Researcher: The site on this target sets an awkward chemical problem: arginines and a histidine crowd next to aromatic rings, with glutamines and a glutamate among them. A binder has to offer acids, polar groups and greasy surface, each in the right place. The target is a DUF6894 domain-containing protein from Microvirga, and the binder is an antibody Fv.

Target sequence: MPRFYFAIQGLSVTEELGQIDLPNRTAAHDEALKAARAYRAALSRENMDPAHFAVVFDQRHRVVEVISFREV

Starting design, heavy-chain and light-chain: VH: EVKLVESEGGLVQPGSSMKFSCTASGFTSNNSYSAWVRQVPGKGLEWVANINEDSSIIDYLDSLKSRFIISRDNAKNILYLQMSSLKSEDTATYYCARSELGGGMAYWGQGTTLTVSS VL: DIVMTQSQKFMSTSVGDRVSVTCKASQNIGSYLAWYQQKPGQSPKALIYSASFRHSGVPDRFTGSGSGTDFTLTINNVQSEDLAYFCQQDNDDEETFGGGTKLEIK

In silico complex, binder last:
């Protein structure tokens, strides 16, 4: 199973969330959505707005999925 | 706190072999995608090779893959570049670099110079 | 092989200016482009990944844009230490660099 790496990209900080072996990018996208929703809920404050993204990386650290917190 | 340190460079003759090491310290994650990049003085950057954390992904510049081998020892946090059949055009400063998941090669060593000259 | 072209090797500018550094890919690379800064005698520093995302700790005066074949790094409020910028594609198994653009600060 391919490995995917998850992070939250903020204004000036990137926070690593971990890595997960998942069957495909669709599964990785679904995991990123879950992570974005949970993170947004924990940060329901003024300053989490548009600079926050859930980002998924492949094993070459290429960005394969990007989810804006505005869209979750 | 995080640091990448390349082994000492040197002057060698054409046809020689040499091995660089790069020791990583202060990193809390083994989710590294690491590379060797070289730079001839006054010129641009040239990617040499890269390797992911468990060595399941290894890529080389096509012109170098018959002579250069990238490897790693995760127990010691060391990245290696084994170079053989060295030529004068291999003269360069060699950097080890490590990505973080924020993208790109975020961490670079200070570089180590290889001179291949008769 | 994907060739990355930075057509301007040198650009004259002044402290406080806004400059745009361009990079063209020989084929469509989507958004798989990174930008690096290099000061004389120093190793490269990562600025931008995936065309437009700033690396952690990079000031917001650096902005990346573009997709496909045409990419731009915009530098606001140029400082005396802003010297050389390289683009890099990572769309395939090879990670090629552009030739670089050096800012000449007046």

Modeller: Every structure and every outcome we discuss is calculated; none is measured. Residues are numbered straight along each chain, not by an antibody scheme. The starting design is the first incumbent, and its predicted pose is too uncertain to read contacts from.

Researcher: Take heavy-chain Ser29Phe/Ile57Asp, with Ser29 in CDR-H1 and Ile57 in CDR-H2. Does this mutant render the binder less effective at binding the target?

Modeller: Yes, it is predicted to be less effective, so the starting design stays the incumbent. Neither structure is reliable here, so contacts can't explain the result. One possible reason is that Asp57 puts a charge where a greasy side chain was, but the two replacements are not separated.

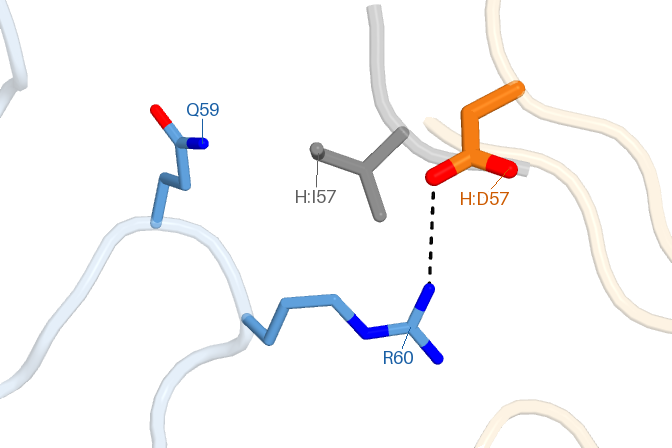
Heavy-chain Ile57Asp near the target's Gln59 and Arg60, with the old side chain gray, the new one orange and target residues blue. Dashes in these pictures mark polar contacts in a single prediction; the description keeps to bonds found in a majority of the models.

Researcher: Next is light-chain Tyr32Phe in CDR-L1, which removes only a hydroxyl. Would you be able to tell me whether it damages the interface?

Modeller: It probably doesn't; predicted binding holds at about the same level, and the incumbent stays. The pose is still too uncertain to show what Tyr32 or Phe32 touches. The aromatic ring survives the replacement, which may be why so little changes.

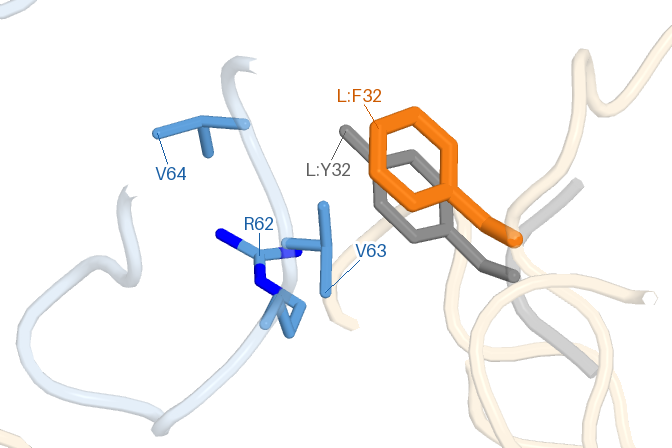
Light-chain Tyr32Phe beside the target's Arg62, Val63 and Val64.

Researcher: Now two positions in CDR-H3: heavy-chain Gly102Ser/Met105Arg. What's the likely effect?

Modeller: Likely a gain in binding, and this mutant becomes the incumbent. The old contacts can't be read. In the new model Ser102 only grazes the target's Phe57, and Arg105 has no lasting contact. That is too little to explain the gain or to say which replacement brings it.

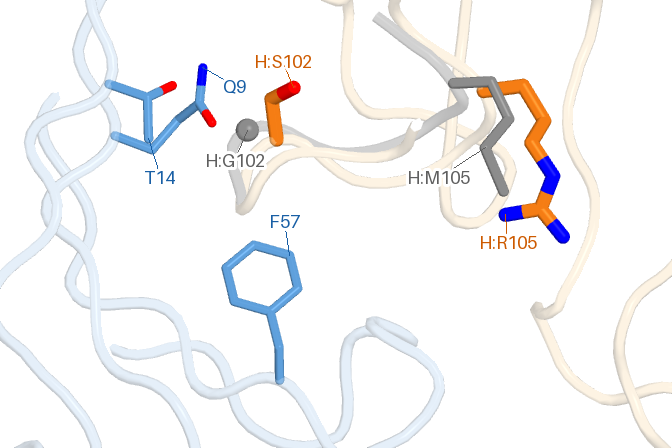
Heavy-chain Gly102Ser/Met105Arg near the target's Gln9, Thr14 and Phe57.

Researcher: On that incumbent, consider light-chain Ser56Ala in CDR-L2. In the computational model, does it tighten or loosen the complex?

Modeller: Neither; the modelled complex is about as strong as before, and the incumbent stays. Ser56 has only light contact with the target's Ser12, Val13 and Thr14. Ala56 sits closer against Ser12, and light-chain Tyr49 now rests on Gln9. The hydroxyl probably contributes little in this pose.

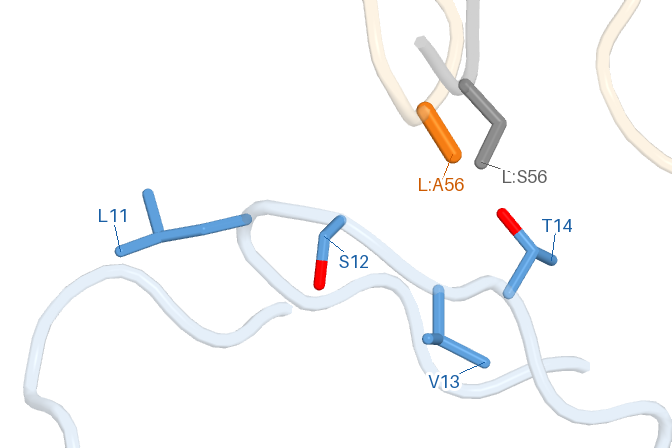
Light-chain Ser56Ala near the target's Leu11, Ser12, Val13 and Thr14.

Researcher: Four replacements together: heavy-chain Ser32Gly/Tyr33Leu in CDR-H1, heavy-chain Gly104Val in CDR-H3 and light-chain Arg54Leu in CDR-L2. Would you keep this mutant or drop it?

Modeller: Keep it; predicted binding improves greatly, and it becomes the incumbent. Ser32 merely brushes the target's His61, whereas Gly32 makes a backbone hydrogen bond to it. Tyr33 packs against Arg60 and His61; Leu33 keeps only His61. Arg54 has no steady contact, but Leu54 packs against Ser12 and its backbone bonds to Gln9. Position 104 touches nothing steadily in either form.

Elsewhere, heavy-chain Asn52 now bonds to the backbone of Gln59, Ser102 packs on Phe57, and Gly103 pairs with His61 backbone to backbone. Heavy-chain Ser29 loses a bond to Glu16, and Leu101 loses its packing on His61. The wider contact network probably helps, but no single replacement can take the credit.

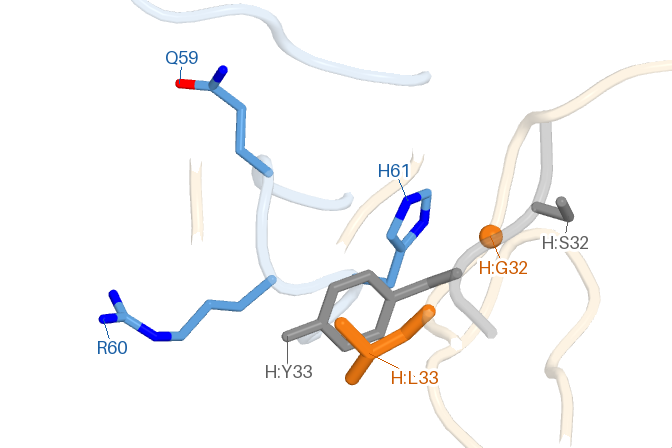
Heavy-chain Ser32Gly/Tyr33Leu around the target's Gln59, Arg60 and His61.

Researcher: Heavy-chain Asn52Asp in CDR-H2 comes with light-chain Glu95Tyr in CDR-L3. Does the pair render the binder less effective?

Modeller: Yes, far less effective by prediction, so the incumbent stays. Asn52's side chain bonds to the backbone of the target's Gln59; Asp52 just grazes that residue. Glu95 has no steady contact, and Tyr95 gains only faint ones with Arg60 and Arg62. The bonds from heavy-chain Gly32 to His61 and light-chain Asn91 to Arg62 also vanish, as does light-chain Asp90's packing on Arg62. The added negative charge at 52 may suit that spot poorly, though the pair is not separated.

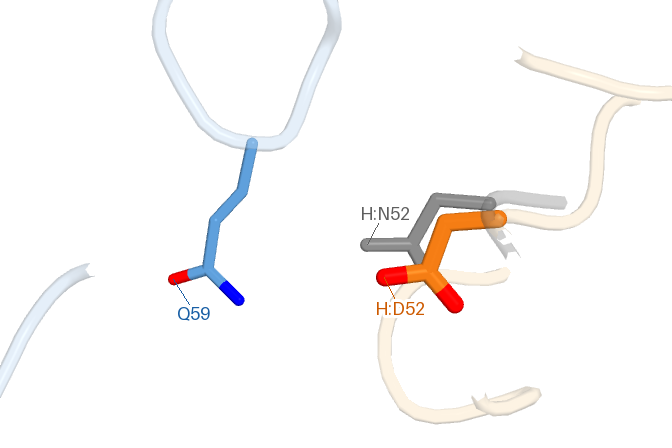
Heavy-chain Asn52Asp at the target's Gln59.

Researcher: Another group: heavy-chain Gly32Phe in CDR-H1, with light-chain Tyr49Lys in the framework, Phe53Ile in CDR-L2 and Asn91Ser in CDR-L3. Does it damage the interface?

Modeller: Yes, binding likely suffers badly, and the incumbent stays. Gly32's backbone bond to the target's His61 gives way to a glancing touch from Phe32. Tyr49 bonds to Gln9 and packs on Gln9, Phe57 and Val63, while Lys49 hardly meets Gln9. Phe53 packs on Gln9, Phe53 and Val66 of the target; Ile53 holds nothing steadily. Ser91 keeps Asn91's backbone bond to Arg62.

Heavy-chain Ser29 and Asn31 gain bonds to Glu16, but Asn31's bond to Gln19 and Asn52's to Gln59 disappear. Leu101 swaps its backbone bond to His61 for packing. Losing two aromatic rings is a plausible cause, unproven within a group.

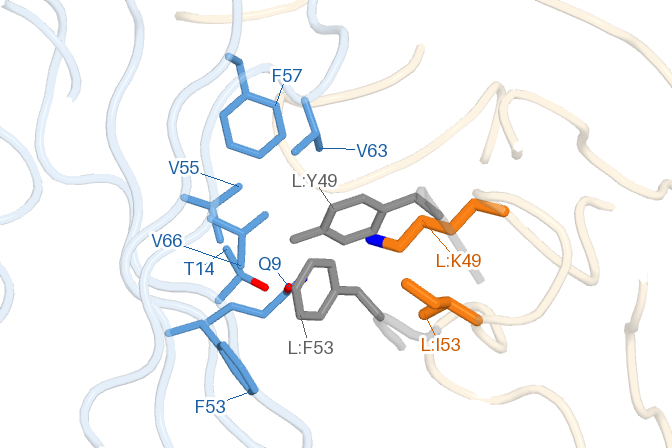
Light-chain Tyr49Lys/Phe53Ile among the target's Gln9, Thr14, Phe53, Val55, Phe57, Val63 and Val66.

Researcher: What's the likely effect of heavy-chain Asp54Pro in CDR-H2 and Ser102Lys in CDR-H3, joined with light-chain Tyr49Leu in the framework and Asp93Lys in CDR-L3?

Modeller: Likely a large loss in binding; the incumbent stays. In the incumbent, heavy-chain Asp54 forms a salt bridge with the target's Arg3, light-chain Asp93 forms one with Arg60, Ser102 packs on Phe57, and Tyr49 has the contacts just described. The mutant's own pose is unreliable, so its new contacts are unknown. Losing two acids that face arginines probably hurts, but the shares can't be divided.

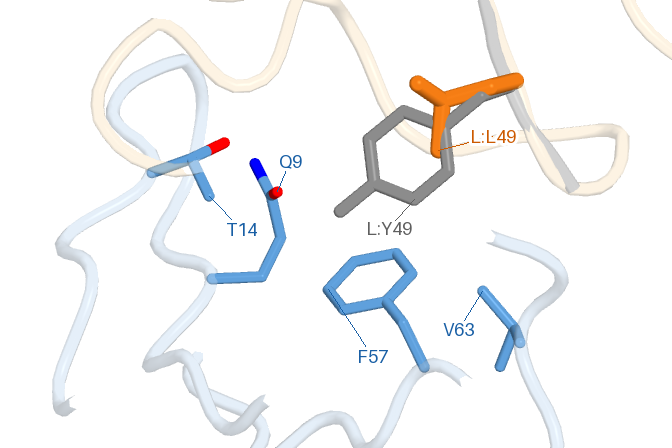
Light-chain Tyr49Leu, laid onto the earlier design's pose, near the target's Gln9, Thr14, Phe57 and Val63.

Researcher: Light-chain Asp90Ser, alone, in CDR-L3: does it tighten or loosen the modelled complex?

Modeller: Neither; predicted strength is about the same, and the incumbent stays. Asp90 packs on the target's Arg62 and bonds to it through its backbone, while Ser90 only skims it. Asp90 shows no salt bridge there, so its charge may matter little.

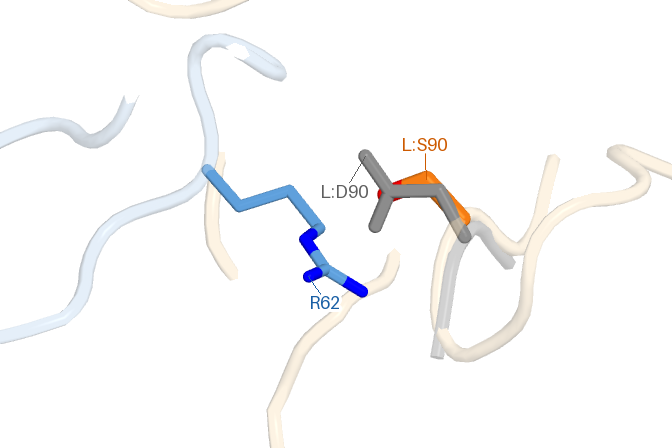
Light-chain Asp90Ser beside the target's Arg62.

Researcher: Would you keep light-chain Ser52Met, in CDR-L2, or drop it?

Modeller: Keep it; binding is predicted to improve, and this mutant becomes the incumbent. Ser52 has no steady contact, and Met52 lightly touches the target's Phe53. A larger, greasier side chain plausibly suits an aromatic neighbor, though so faint a contact explains the gain only in part.

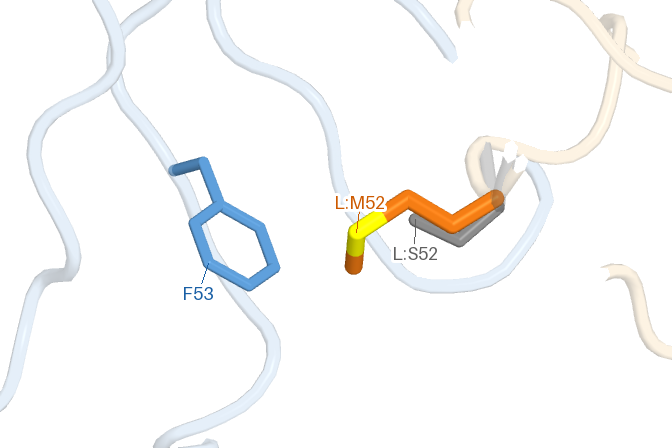
Light-chain Ser52Met near the target's Phe53.

Researcher: With Met52 in place, take heavy-chain Asn52Gln/Glu53Trp/Ser56Leu in CDR-H2 plus light-chain Asp92Trp in CDR-L3. Is the binder less effective?

Modeller: Yes, predicted to be far less effective, so the incumbent stays. There, Asn52 bonds to the backbone of the target's Gln59, Glu53 bonds to Tyr5 and His61 and packs on Tyr5, Ser56 bonds to Gln59, and Asp92 just reaches Arg62. The mutant has no dependable pose. Replacing polar groups with greasy ones probably forfeits some of those bonds, but the blame can't be assigned.

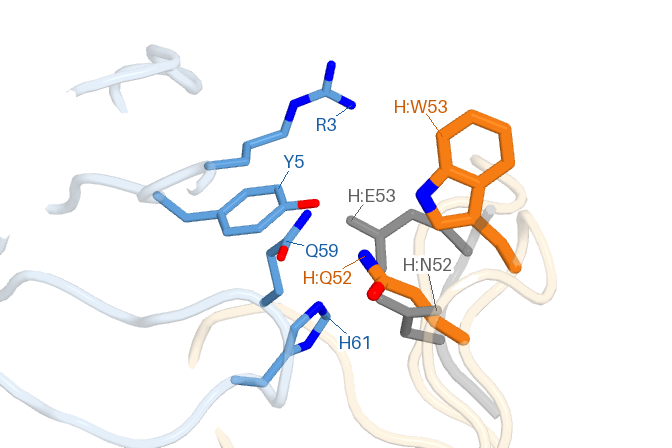
Heavy-chain Asn52Gln/Glu53Trp near the target's Arg3, Tyr5, Gln59 and His61.

Researcher: Heavy-chain Glu53Asp alone keeps the acid and shortens the side chain. Does it damage the interface?

Modeller: Yes, binding likely suffers badly, and the incumbent stays. Glu53's bonds to the target's Tyr5 and His61 are gone, and Asp53 makes only weak contact with Arg3 and Tyr5. Bonds from heavy-chain Asn31 to Gln19, Gly32 to His61 and Asn52 to Gln59 go too. The charge is unchanged, so the shorter reach is the likely reason.

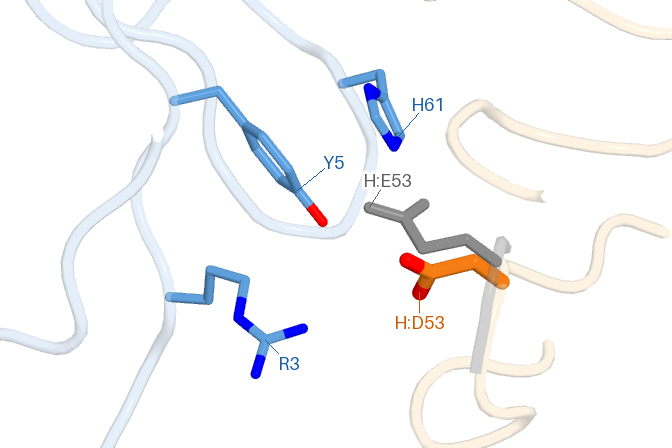
Heavy-chain Glu53Asp near the target's Arg3, Tyr5 and His61.

Researcher: What's the likely effect of heavy-chain Ile57Thr in CDR-H2 and Leu101Ile/Ser102Arg in CDR-H3, with light-chain Asn91Leu in CDR-L3?

Modeller: Likely a large loss in binding; the incumbent stays. There, Ile57 packs on the target's Gln59 and Arg60. Leu101 packs on Tyr5, Glu16 and Phe57, with a backbone bond to His61. Ser102 packs on Phe57, and Asn91's backbone bonds to Arg62. The mutant's pose can't be trusted. Arg102's bulk and charge may fit poorly where a small serine sits, but nothing isolates it.

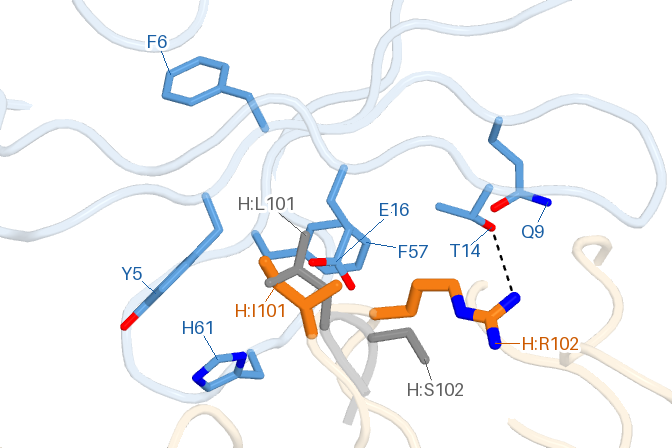
Heavy-chain Leu101Ile/Ser102Arg among the target's Tyr5, Phe6, Gln9, Thr14, Glu16, Phe57 and His61.

Researcher: Light-chain Asn91Tyr on its own: does it tighten or loosen the modelled complex?

Modeller: It loosens the complex, clearly though not drastically, so the incumbent stays. Tyr91 keeps the backbone bond to the target's Arg62. What disappears is nearby: heavy-chain Ser56's bond to Gln59 and light-chain Asp90's packing on Arg62. Tyrosine's extra bulk may disturb these neighbors.

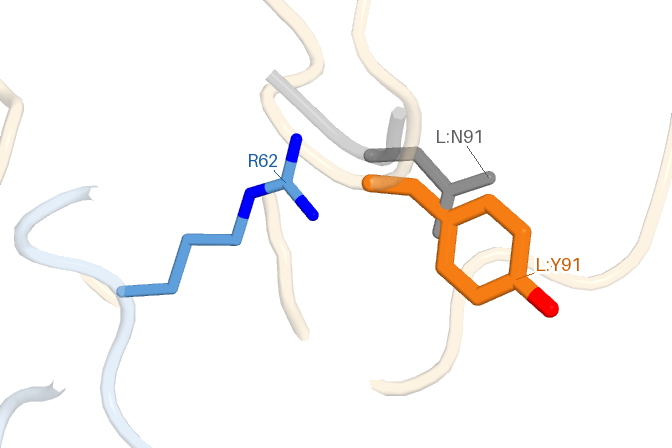
Light-chain Asn91Tyr at the target's Arg62.

Researcher: Heavy-chain Asp59Ile in CDR-H2 joins light-chain Ser50Tyr/Phe53Tyr in CDR-L2 and Asp90Tyr in CDR-L3. Keep or drop?

Modeller: Drop it; predicted binding suffers severely, and the incumbent stays. In the incumbent, Asp59 forms a salt bridge with the target's Arg60, Ser50 packs on Val63, Phe53 packs on Gln9, Phe53 and Val66, and Asp90 packs on Arg62. The mutant gives no reliable pose. Ile59 cannot pair with an arginine's charge, a likely but unisolated part of the loss.

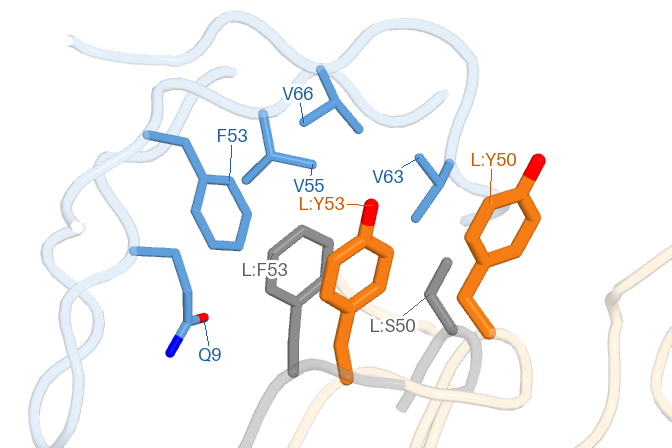
Light-chain Ser50Tyr/Phe53Tyr near the target's Gln9, Phe53, Val55, Val63 and Val66.

Researcher: Which design stands as the overall best?

Modeller: The one carrying heavy-chain Ser32Gly/Tyr33Leu/Gly102Ser/Gly104Val/Met105Arg and light-chain Ser52Met/Arg54Leu. It is predicted to bind far better than the start, with a moderately confident interface.

Final design, heavy-chain and light-chain: VH: EVKLVESEGGLVQPGSSMKFSCTASGFTSNNGLSAWVRQVPGKGLEWVANINEDSSIIDYLDSLKSRFIISRDNAKNILYLQMSSLKSEDTATYYCARSELSGVRAYWGQGTTLTVSS VL: DIVMTQSQKFMSTSVGDRVSVTCKASQNIGSYLAWYQQKPGQSPKALIYSAMFLHSGVPDRFTGSGSGTDFTLTINNVQSEDLAYFCQQDNDDEETFGGGTKLEIK

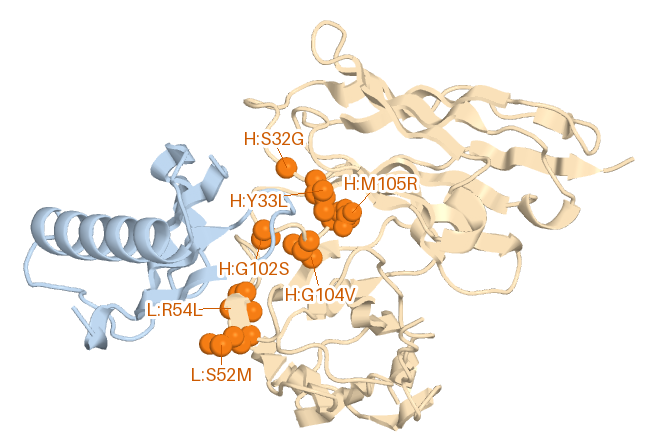
The whole final complex, with the target pale blue, the binder pale orange and the side chains that differ from the start shown as orange spheres.

Researcher: So what does this target want from a binder?

Modeller: The predictions favor acids facing its arginines: heavy-chain Asp54 for Arg3, and heavy-chain Asp59 and light-chain Asp93 for Arg60. Those acids are lost only within groups, so their individual worth is unsettled. Light-chain Asp90 is less demanding, since serine alone does about as well.

The clearest single requirement is heavy-chain Glu53, where even aspartate fails badly in the model. Asn52 beside it looks worth keeping, since Asp and Gln both appear in losing groups.

The target's aromatic and greasy patch seems to want light-chain Tyr49 and Phe53, plus heavy-chain Leu101 and Ile57, though again only groups test them. Light-chain Met52 helps on its own. At heavy-chain 102, small serine is favored over lysine or arginine, and Gly32 with Leu33 belongs to the most improved group.

Avoid bulky tyrosine at light-chain 91, and be wary of positive charge facing Arg60 or of replacing several contact residues at once.